The starting design was a 126-residue nanobody that sat against a UBL3-like ubiquitin domain-containing protein from Stentor coeruleus, using all three CDR loops.

Target: MISLNFIFPNTDQRIVKKYKSTDKIYQIKESLLSNLPSNINKNTIDYMRFFSMGKELSDSKTLSAYPLPDPSHPMPIHVHLLYLQTARVTPMCCDLCYIL

Starting design: QVQLVESGGGLVQAGGSLRLSCAVSGRTDLIKNVGWFRQAPGKEREFVATIHWNRGSTLYADSVKGRFTISRDTAKNMVFLQMNSLKIEDTALYYCAVRLLALGRIPDSASSYQYWGQGTQVTVSS

Backbone model:
Amino acid sequence: MISLNFIFPNTDQRIVKKYKSTDKIYQIKESLLSNLPSNINKNTIDYMRFFSMGKELSDSKTLSAYPLPDPSHPMPIHVHLLYLQTARVTPMCCDLCYIL
Amino acid sequence: QVQLVESGGGLVQAGGSLRLSCAVSGRTDLIKNVGWFRQAPGKEREFVATIHWNRGSTLYADSVKGRFTISRDTAKNMVFLQMNSLKIEDTALYYCAVRLLALGRIPDSASSYQYWGQGTQVTVSS
Repeated sequence: MISLNFIFPNTDQRIVKKYKSTDKIYQIKESLLSNLPSNINKNTIDYMRFFSMGKELSDSKTLSAYPLPDPSHPMPIHVHLLYLQTARVTPMCCDLCYIL
Repeated sequence: QVQLVESGGGLVQAGGSLRLSCAVSGRTDLIKNVGWFRQAPGKEREFVATIHWNRGSTLYADSVKGRFTISRDTAKNMVFLQMNSLKIEDTALYYCAVRLLALGRIPDSASSYQYWGQGTQVTVSS
């Protein structure tokens, strides 16, 4: 079990939770969506990114793919949230890009 | 966790129709999209169609536009793929898949989907 400390840039709230080294990053993100800081609505989030030591964590990788720098402290995970926008223009199908 | 079970595959003549079903269970409150992908022997998995769970908006691969229709029934946690005017080239193993909220950026890419069913075989004969 590895302790992760989820750090959100827009709040002082921190979430510490334990995961298996075999857990995939997308499973950890799924777990965090159920335990977000109280001021964050999961339905307003377009995309969630995890960063540790300047590197983005890949959804398909297991937690063991990333080094644990200090096993005596929770591994810091910086959480970047991109929020849904009401209008979005793209070269492709704009409505589908916005609503998908 | 989300679980997916496909059904409705079978053998059908070219020009015929078939309807696939996908039963979705588990954390359905975390679903953003449910999509269909297919894989023919010796070929890469390809996107077919996807539907936004809450909004009902859809996206189709060019190869199936006008022939296939994706729909969902959120009360029954079901997604359907109506396949009309079937061609021999539509022969494949069809998978339903779930894209979770806040995950995966490209709705027509298999890498954006986290949970997958076992697949249901569709065989189109001449």

All structures and binding outcomes here are computer predictions, not measurements. Numbering is sequential along each chain, with no antibody scheme, and every mutation is in the binder.

CDR3 lay across the target helix bearing Tyr26, Lys29, Glu30 and Leu33, and the binder's Ala102 paired backbone to backbone with the target's strand residue Met48. CDR1 formed salt bridges to the target's Lys42 and Asp46, while CDR2 rested on its C-terminal Ile99 and Leu100.

The first mutant combined Arg99 to Glu, Ala102 to Gly and Leu103 to Ser, and was predicted to bind about as tightly as the start. Gly102 gave up packing on the target's Leu33, Ile45 and Tyr47 but added a backbone hydrogen bond to its Asp46. Ser103 only grazed the target, and Glu99 made no lasting contact. The pose shifted, perhaps balancing losses with gains, and the starting design was kept.

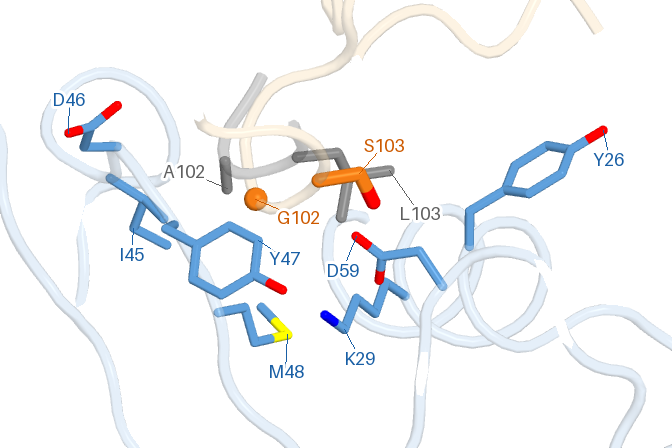
Ala102 to Gly and Leu103 to Ser near the target's Lys29, Asp46 and Met48, with old side chains gray, new ones orange and target residues blue. In every panel, a dashed line is a polar contact in that particular model; the text goes by what most predictions agree on, which may be fewer bonds.

Leu59 to Thr with Tyr115 to Pro was expected to make binding far weaker. Leu59 had touched the target's Leu100, while Tyr115 had lain against its Tyr26 and Glu30, hydrogen bonding to the glutamate. Proline offers neither an aromatic ring nor a hydroxyl, though no reliable pose emerged to show which loss mattered.

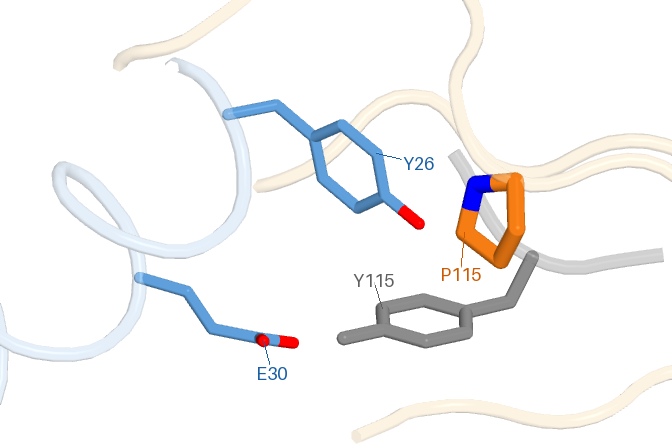
Tyr115 to Pro beside the target's Tyr26 and Glu30.

Introducing His52 to Tyr, Ala102 to Gly and Leu103 to Val sharply lowered predicted affinity. The original residues had met the target's Leu100, Ile45 and Lys29, respectively. The mutant could not be placed with confidence, and since Gly102 had been tolerated before, glycine alone was an incomplete explanation.

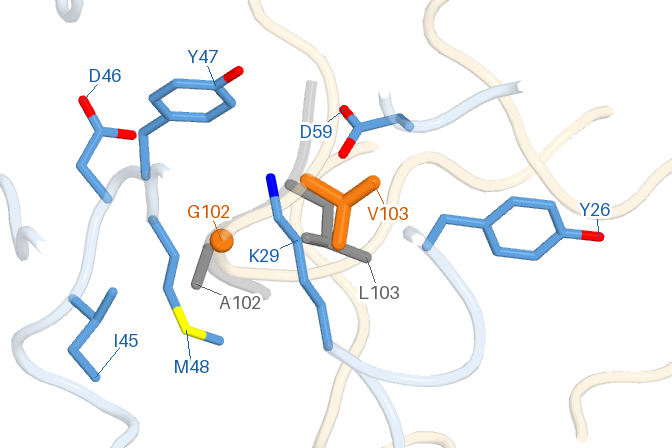
Ala102 to Gly and Leu103 to Val near the target's Lys29, Ile45 and Met48.

With Arg27 to Asn, Leu30 to His and His52 to Asn in place, predicted binding rose. Asn27 dropped a hydrogen bond to the target's Ser34, but His30 supplied one, bonded to its Lys42 too, and packed against Leu33 and Lys42. An imidazole plausibly suits this partly greasy, partly polar patch. Asn52 bonded to the backbone of the target's Ile99, and the binder's Arg105 replaced Lys32 in the salt bridge to target Asp46. All three mutations were carried forward as the best design so far.

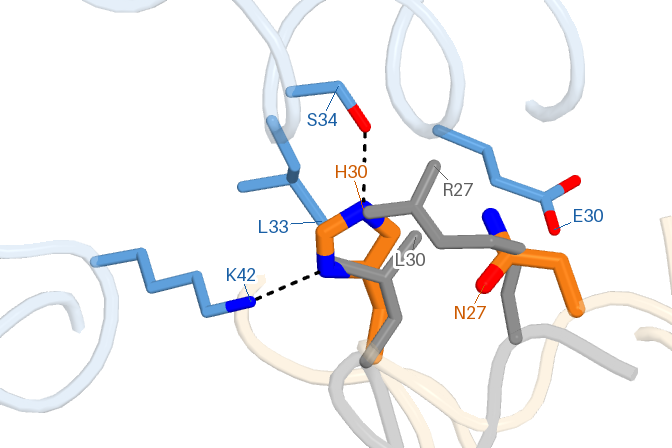
Leu30 to His and Arg27 to Asn near the target's Leu33, Ser34 and Lys42.

The next mutant carried Leu59 to Phe, Leu101 to Val and Tyr115 to Phe, and was modelled as a much looser binder than the best design so far. Its placement was uncertain. Phe115 lacked the hydroxyl for bonding to the target's Glu30, Val101 had less reach toward its Lys42, and Phe59 put more bulk by its Leu100; any could have contributed.

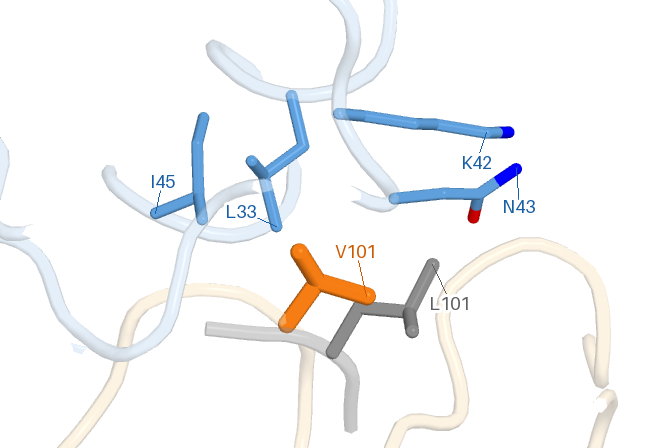
Leu101 to Val near the target's Lys42, Asn43 and Ile45.

There was reason to expect much weaker binding from Ser57 to Gly, Leu101 to Ile and Tyr115 to Val. No dependable pose remained. Ser57 had hydrogen bonded to the backbone of the target's Ile99, and both its hydroxyl and the Tyr115 ring were now gone, while Ile101 changed the shape presented to target Lys42.

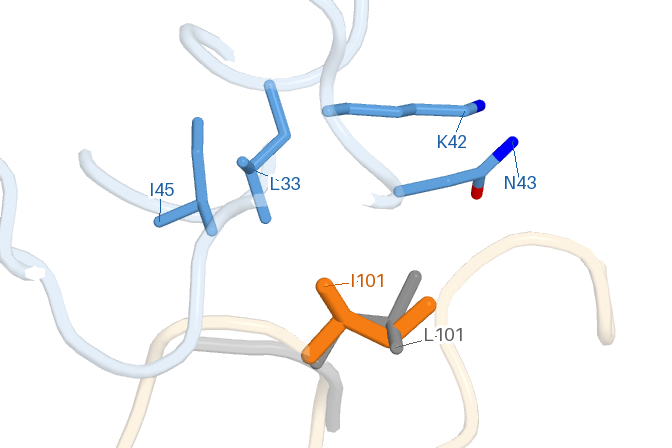
Leu101 to Ile near the target's Leu33, Lys42 and Asn43.

Ala102 to Gly together with Arg105 to Lys greatly reduced predicted affinity, leaving no convincing complex. Ala102 had packed on the target's Ile45, and Arg105 had paired with its Asp46 while lying on Tyr47. Lysine keeps the charge but lacks the flat guanidinium group, which may matter against an aromatic ring.

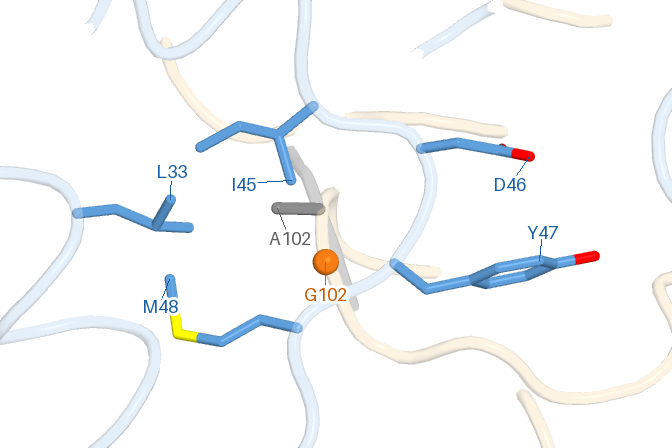
Ala102 to Gly beside the target's Ile45, Tyr47 and Met48.

With Arg99 to Leu and Leu101 to Phe, computed binding fell steeply. Arg99 had only brushed the target's Leu100, and Leu101 had leaned on its Lys42. Those modest contacts did not explain why the mutant had no trustworthy pose.

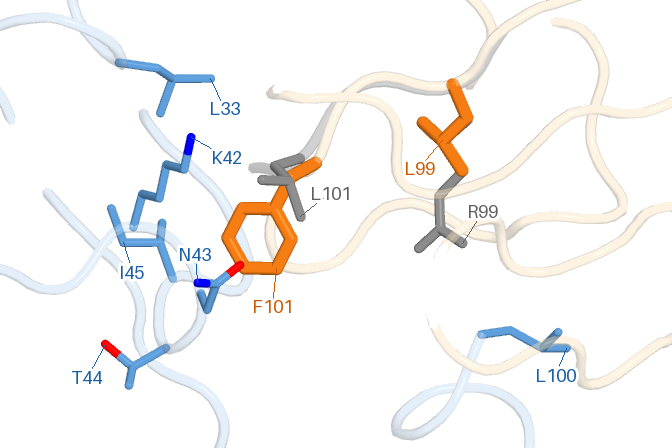
Leu101 to Phe and Arg99 to Leu, laid onto the earlier design's pose, near the target's Lys42 and Leu100.

A mutant with Asn33 to Phe, Asn52 to His and Arg55 to Tyr was predicted to bind far more loosely. All three positions faced the target's C-terminal end, where Asn52 had bonded to the Ile99 backbone. Larger rings at 33 and 52 might have crowded that end, but the pose was too uncertain to tell.

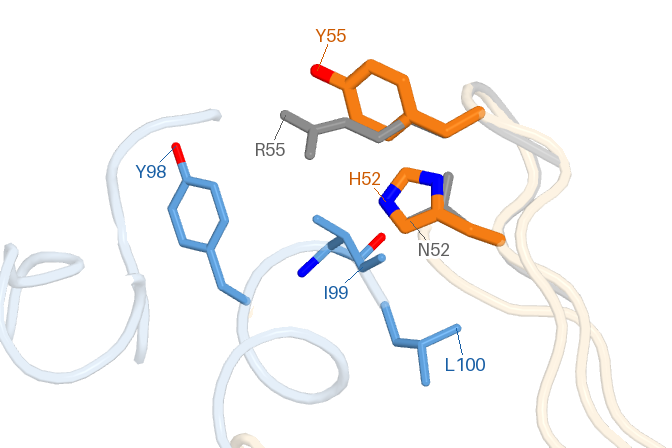
Arg55 to Tyr and Asn52 to His, laid onto the earlier design's pose, near the target's Tyr98, Ile99 and Leu100.

His30 to Phe, Arg55 to Tyr and Arg105 to Pro were expected to weaken binding severely, and gave no settled pose. Arg55 had hardly met the target. The likelier costs were that Phe30 could not repeat histidine's hydrogen bonds to the target's Ser34 and Lys42, and Pro105 could not pair with its Asp46.

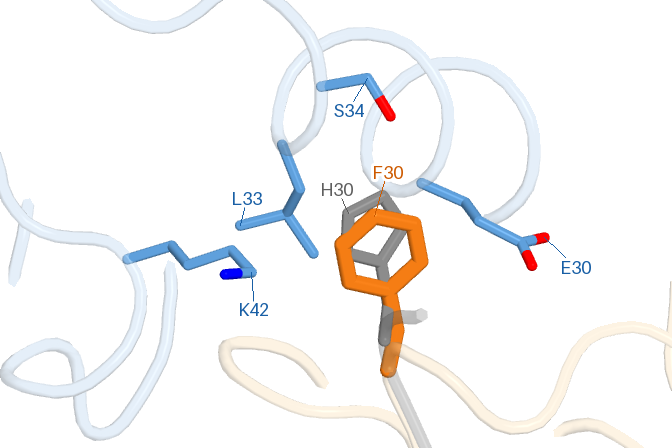
His30 to Phe near the target's Leu33, Ser34 and Lys42.

Introducing Arg55 to Tyr, Leu101 to Phe and Leu103 to Val raised predicted affinity. Val103 kept the contact with the target's Lys29 and added its Tyr26, perhaps because a compact side chain fitted that helix well. Phe101 still lay on the target's Lys42, and Tyr55 had no persistent contact. Each mutation had appeared in a much weaker mutant, so its partners evidently mattered. This became the best design so far.

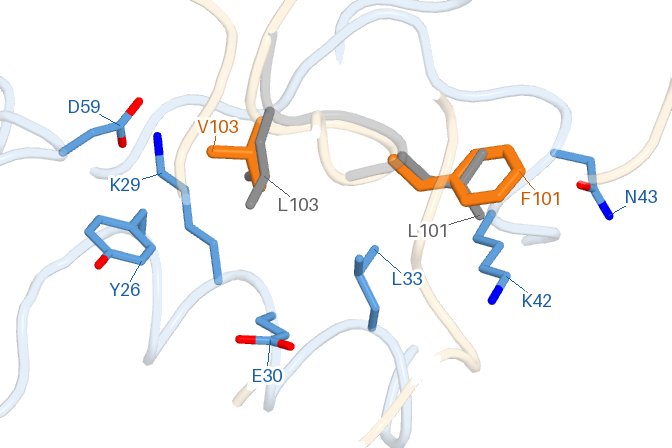
Leu103 to Val and Leu101 to Phe near the target's Tyr26, Lys29 and Lys42.

With Asp29 to Ser and Asn52 to Val, modelled binding stayed about level. Ser29 preserved a backbone hydrogen bond to the target's Lys42, which needs no particular side chain. Val52 traded the bond to the target's Ile99 backbone for packing on its Leu100, and the binder's Lys32 bonded to that backbone instead, possibly compensating. Neither mutation was kept.

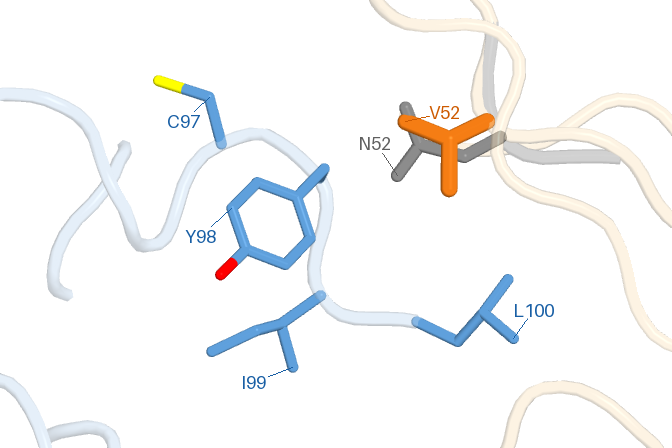
Asn52 to Val near the target's Tyr98, Ile99 and Leu100.

Phe101 to Leu paired with Tyr115 to Phe gave a far looser predicted binder, with no credible pose. Leu101 had served against the target's Lys42 in earlier designs, so suspicion fell on the missing Tyr115 hydroxyl and its bond to target Glu30.

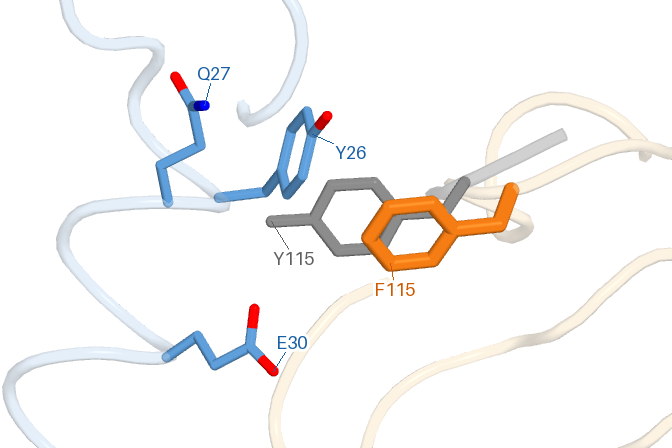
Tyr115 to Phe beside the target's Tyr26, Gln27 and Glu30.

Ile106 to Tyr and Ser109 to Arg were expected to make binding stronger. Neither CDR3 position touched the target steadily, before or after, although Phe101 gained contact with the target's Asn43. An effect on loop shape was possible, but the contacts gave no clear explanation. Both mutations joined the best design so far.

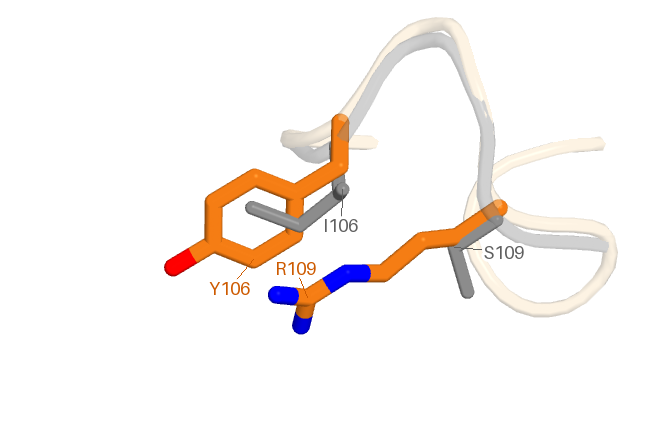
Ile106 to Tyr and Ser109 to Arg, with no target residue close enough to draw.

Introducing Ser57 to Pro, Arg99 to Met and Phe101 to Leu lowered predicted affinity. Met99 lost the hydrogen bond that Arg99 by then made to the backbone of the target's Leu100, and Leu101 held the target's Lys42 but not its Asn43. Pro57 was peripheral, though neighboring Asn52 and Tyr55 no longer packed on target Ile99. Several small losses probably added up.

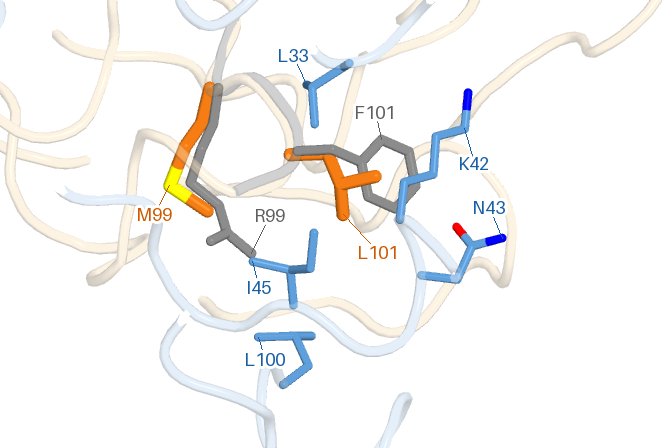
Phe101 to Leu and Arg99 to Met near the target's Lys42, Asn43 and Leu100.

With Ser57 to Ile and Tyr115 to Val, predicted binding dropped sharply and the pose became unreliable. Ser57 had only skimmed the target's Ile99 and Leu100, so stripping the tyrosine from the target's Tyr26 and Glu30 seemed the likelier cause.

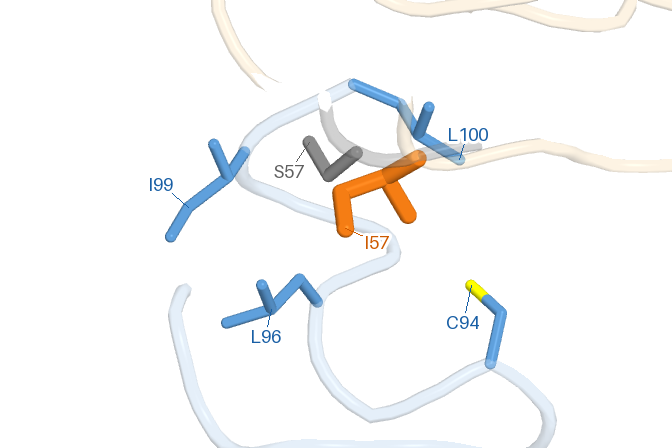
Ser57 to Ile near the target's Leu96, Ile99 and Leu100.

The mutant bearing Phe101 to Tyr and Gly104 to Leu was computed to be a much looser binder, with no firm placement. Tyr101 added a hydroxyl to a ring that had packed on the target's Lys42 and Asn43. Gly104 had just grazed the target's Asp46, and leucine may have crowded the strand or restricted the loop.

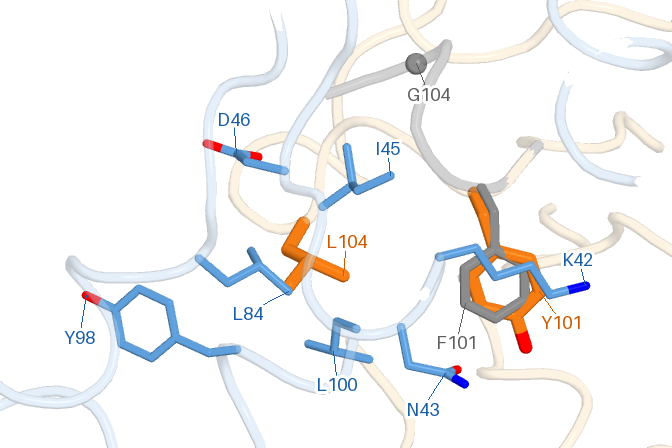
Phe101 to Tyr and Gly104 to Leu, laid onto the earlier design's pose, near the target's Lys42, Asn43 and Asp46.

There was reason to expect far weaker binding with His30 to Leu, Phe101 to Leu and Ala102 to Gly. Leu30 still packed on the target helix but lost the hydrogen bonds to its Ser34 and Lys42. Leu101 let go of the target's Asn43, and Gly102 kept the pairing with its Met48 but lost Ile45. Ordinary hydrophobic contact and backbone pairing apparently could not make up for these losses.

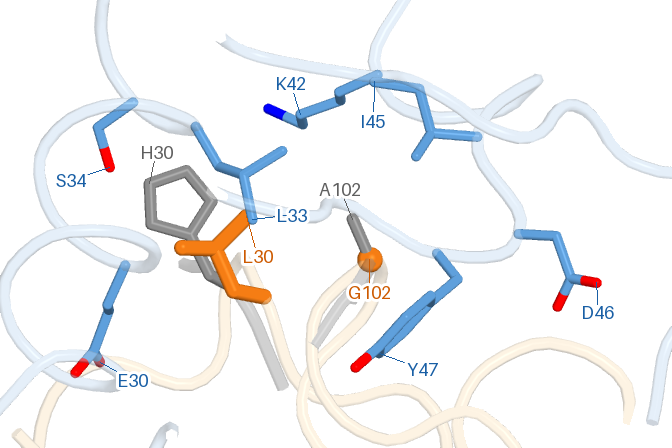
His30 to Leu and Ala102 to Gly near the target's Ser34, Lys42 and Ile45.

Introducing Tyr55 to Lys, Leu59 to Val and Pro107 to Lys reduced predicted affinity. Tyr55 had come to rest on the target's Ile99, and Leu59 and Pro107 on its Leu100. None of the replacements held a steady contact, suggesting that two charged side chains and a shorter one covered these hydrophobic residues poorly.

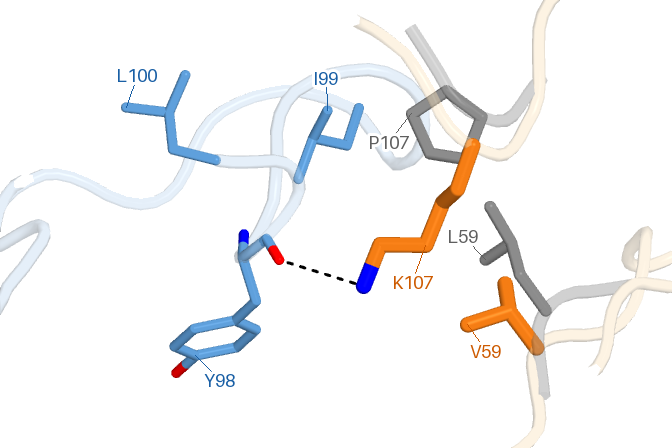
Pro107 to Lys and Leu59 to Val near the target's Ile99 and Leu100.

The best design overall carried Asn27, His30, Asn52, Tyr55, Phe101, Val103, Tyr106 and Arg109. It had a confidently modelled interface and was predicted to bind far better than the start.

Final design: QVQLVESGGGLVQAGGSLRLSCAVSGNTDHIKNVGWFRQAPGKEREFVATINWNYGSTLYADSVKGRFTISRDTAKNMVFLQMNSLKIEDTALYYCAVRLFAVGRYPDRASSYQYWGQGTQVTVSS

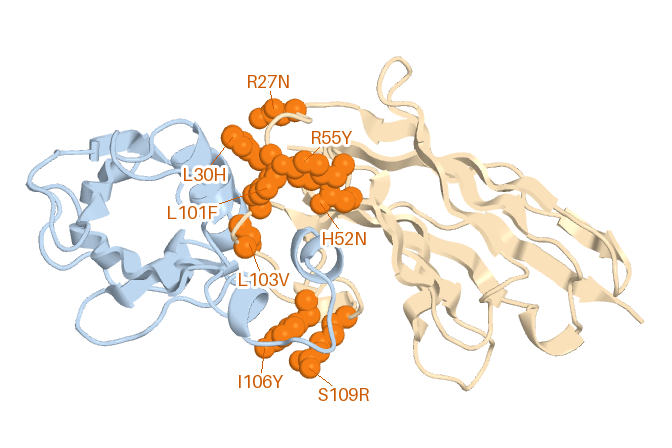
The whole final complex, with the target pale blue, the binder pale orange and side chains that differ from the start as orange spheres.

Because mutations came in groups, the preference at any single position remains an inference. Along the target helix, the predictions favored side chains that both pack and hydrogen bond: Tyr115 against the target's Tyr26 and Glu30, and His30 against its Leu33, Ser34 and Lys42. Within CDR3 they favored Phe101 on the target's Lys42 and Asn43, a small Ala102 touching its Ile45 and pairing with Met48, a compact Val103 by its Tyr26 and Lys29, and Arg105 across its Asp46 and Tyr47. The target's C-terminal Ile99 and Leu100 were best served by nonpolar cover from Tyr55, Leu59 and Pro107, with Asn52 and Arg99 bonding to their backbone, although positions 29 and 52 accepted a joint change. Tyr106 and Arg109 were favored as a pair without direct contact. The predictions argued against replacing Tyr115 or Arg105, making position 30 purely hydrophobic, adding bulk at 104, or swapping the C-terminal cover for lysines, and glycine at 102 was tolerated only once, in a shifted pose.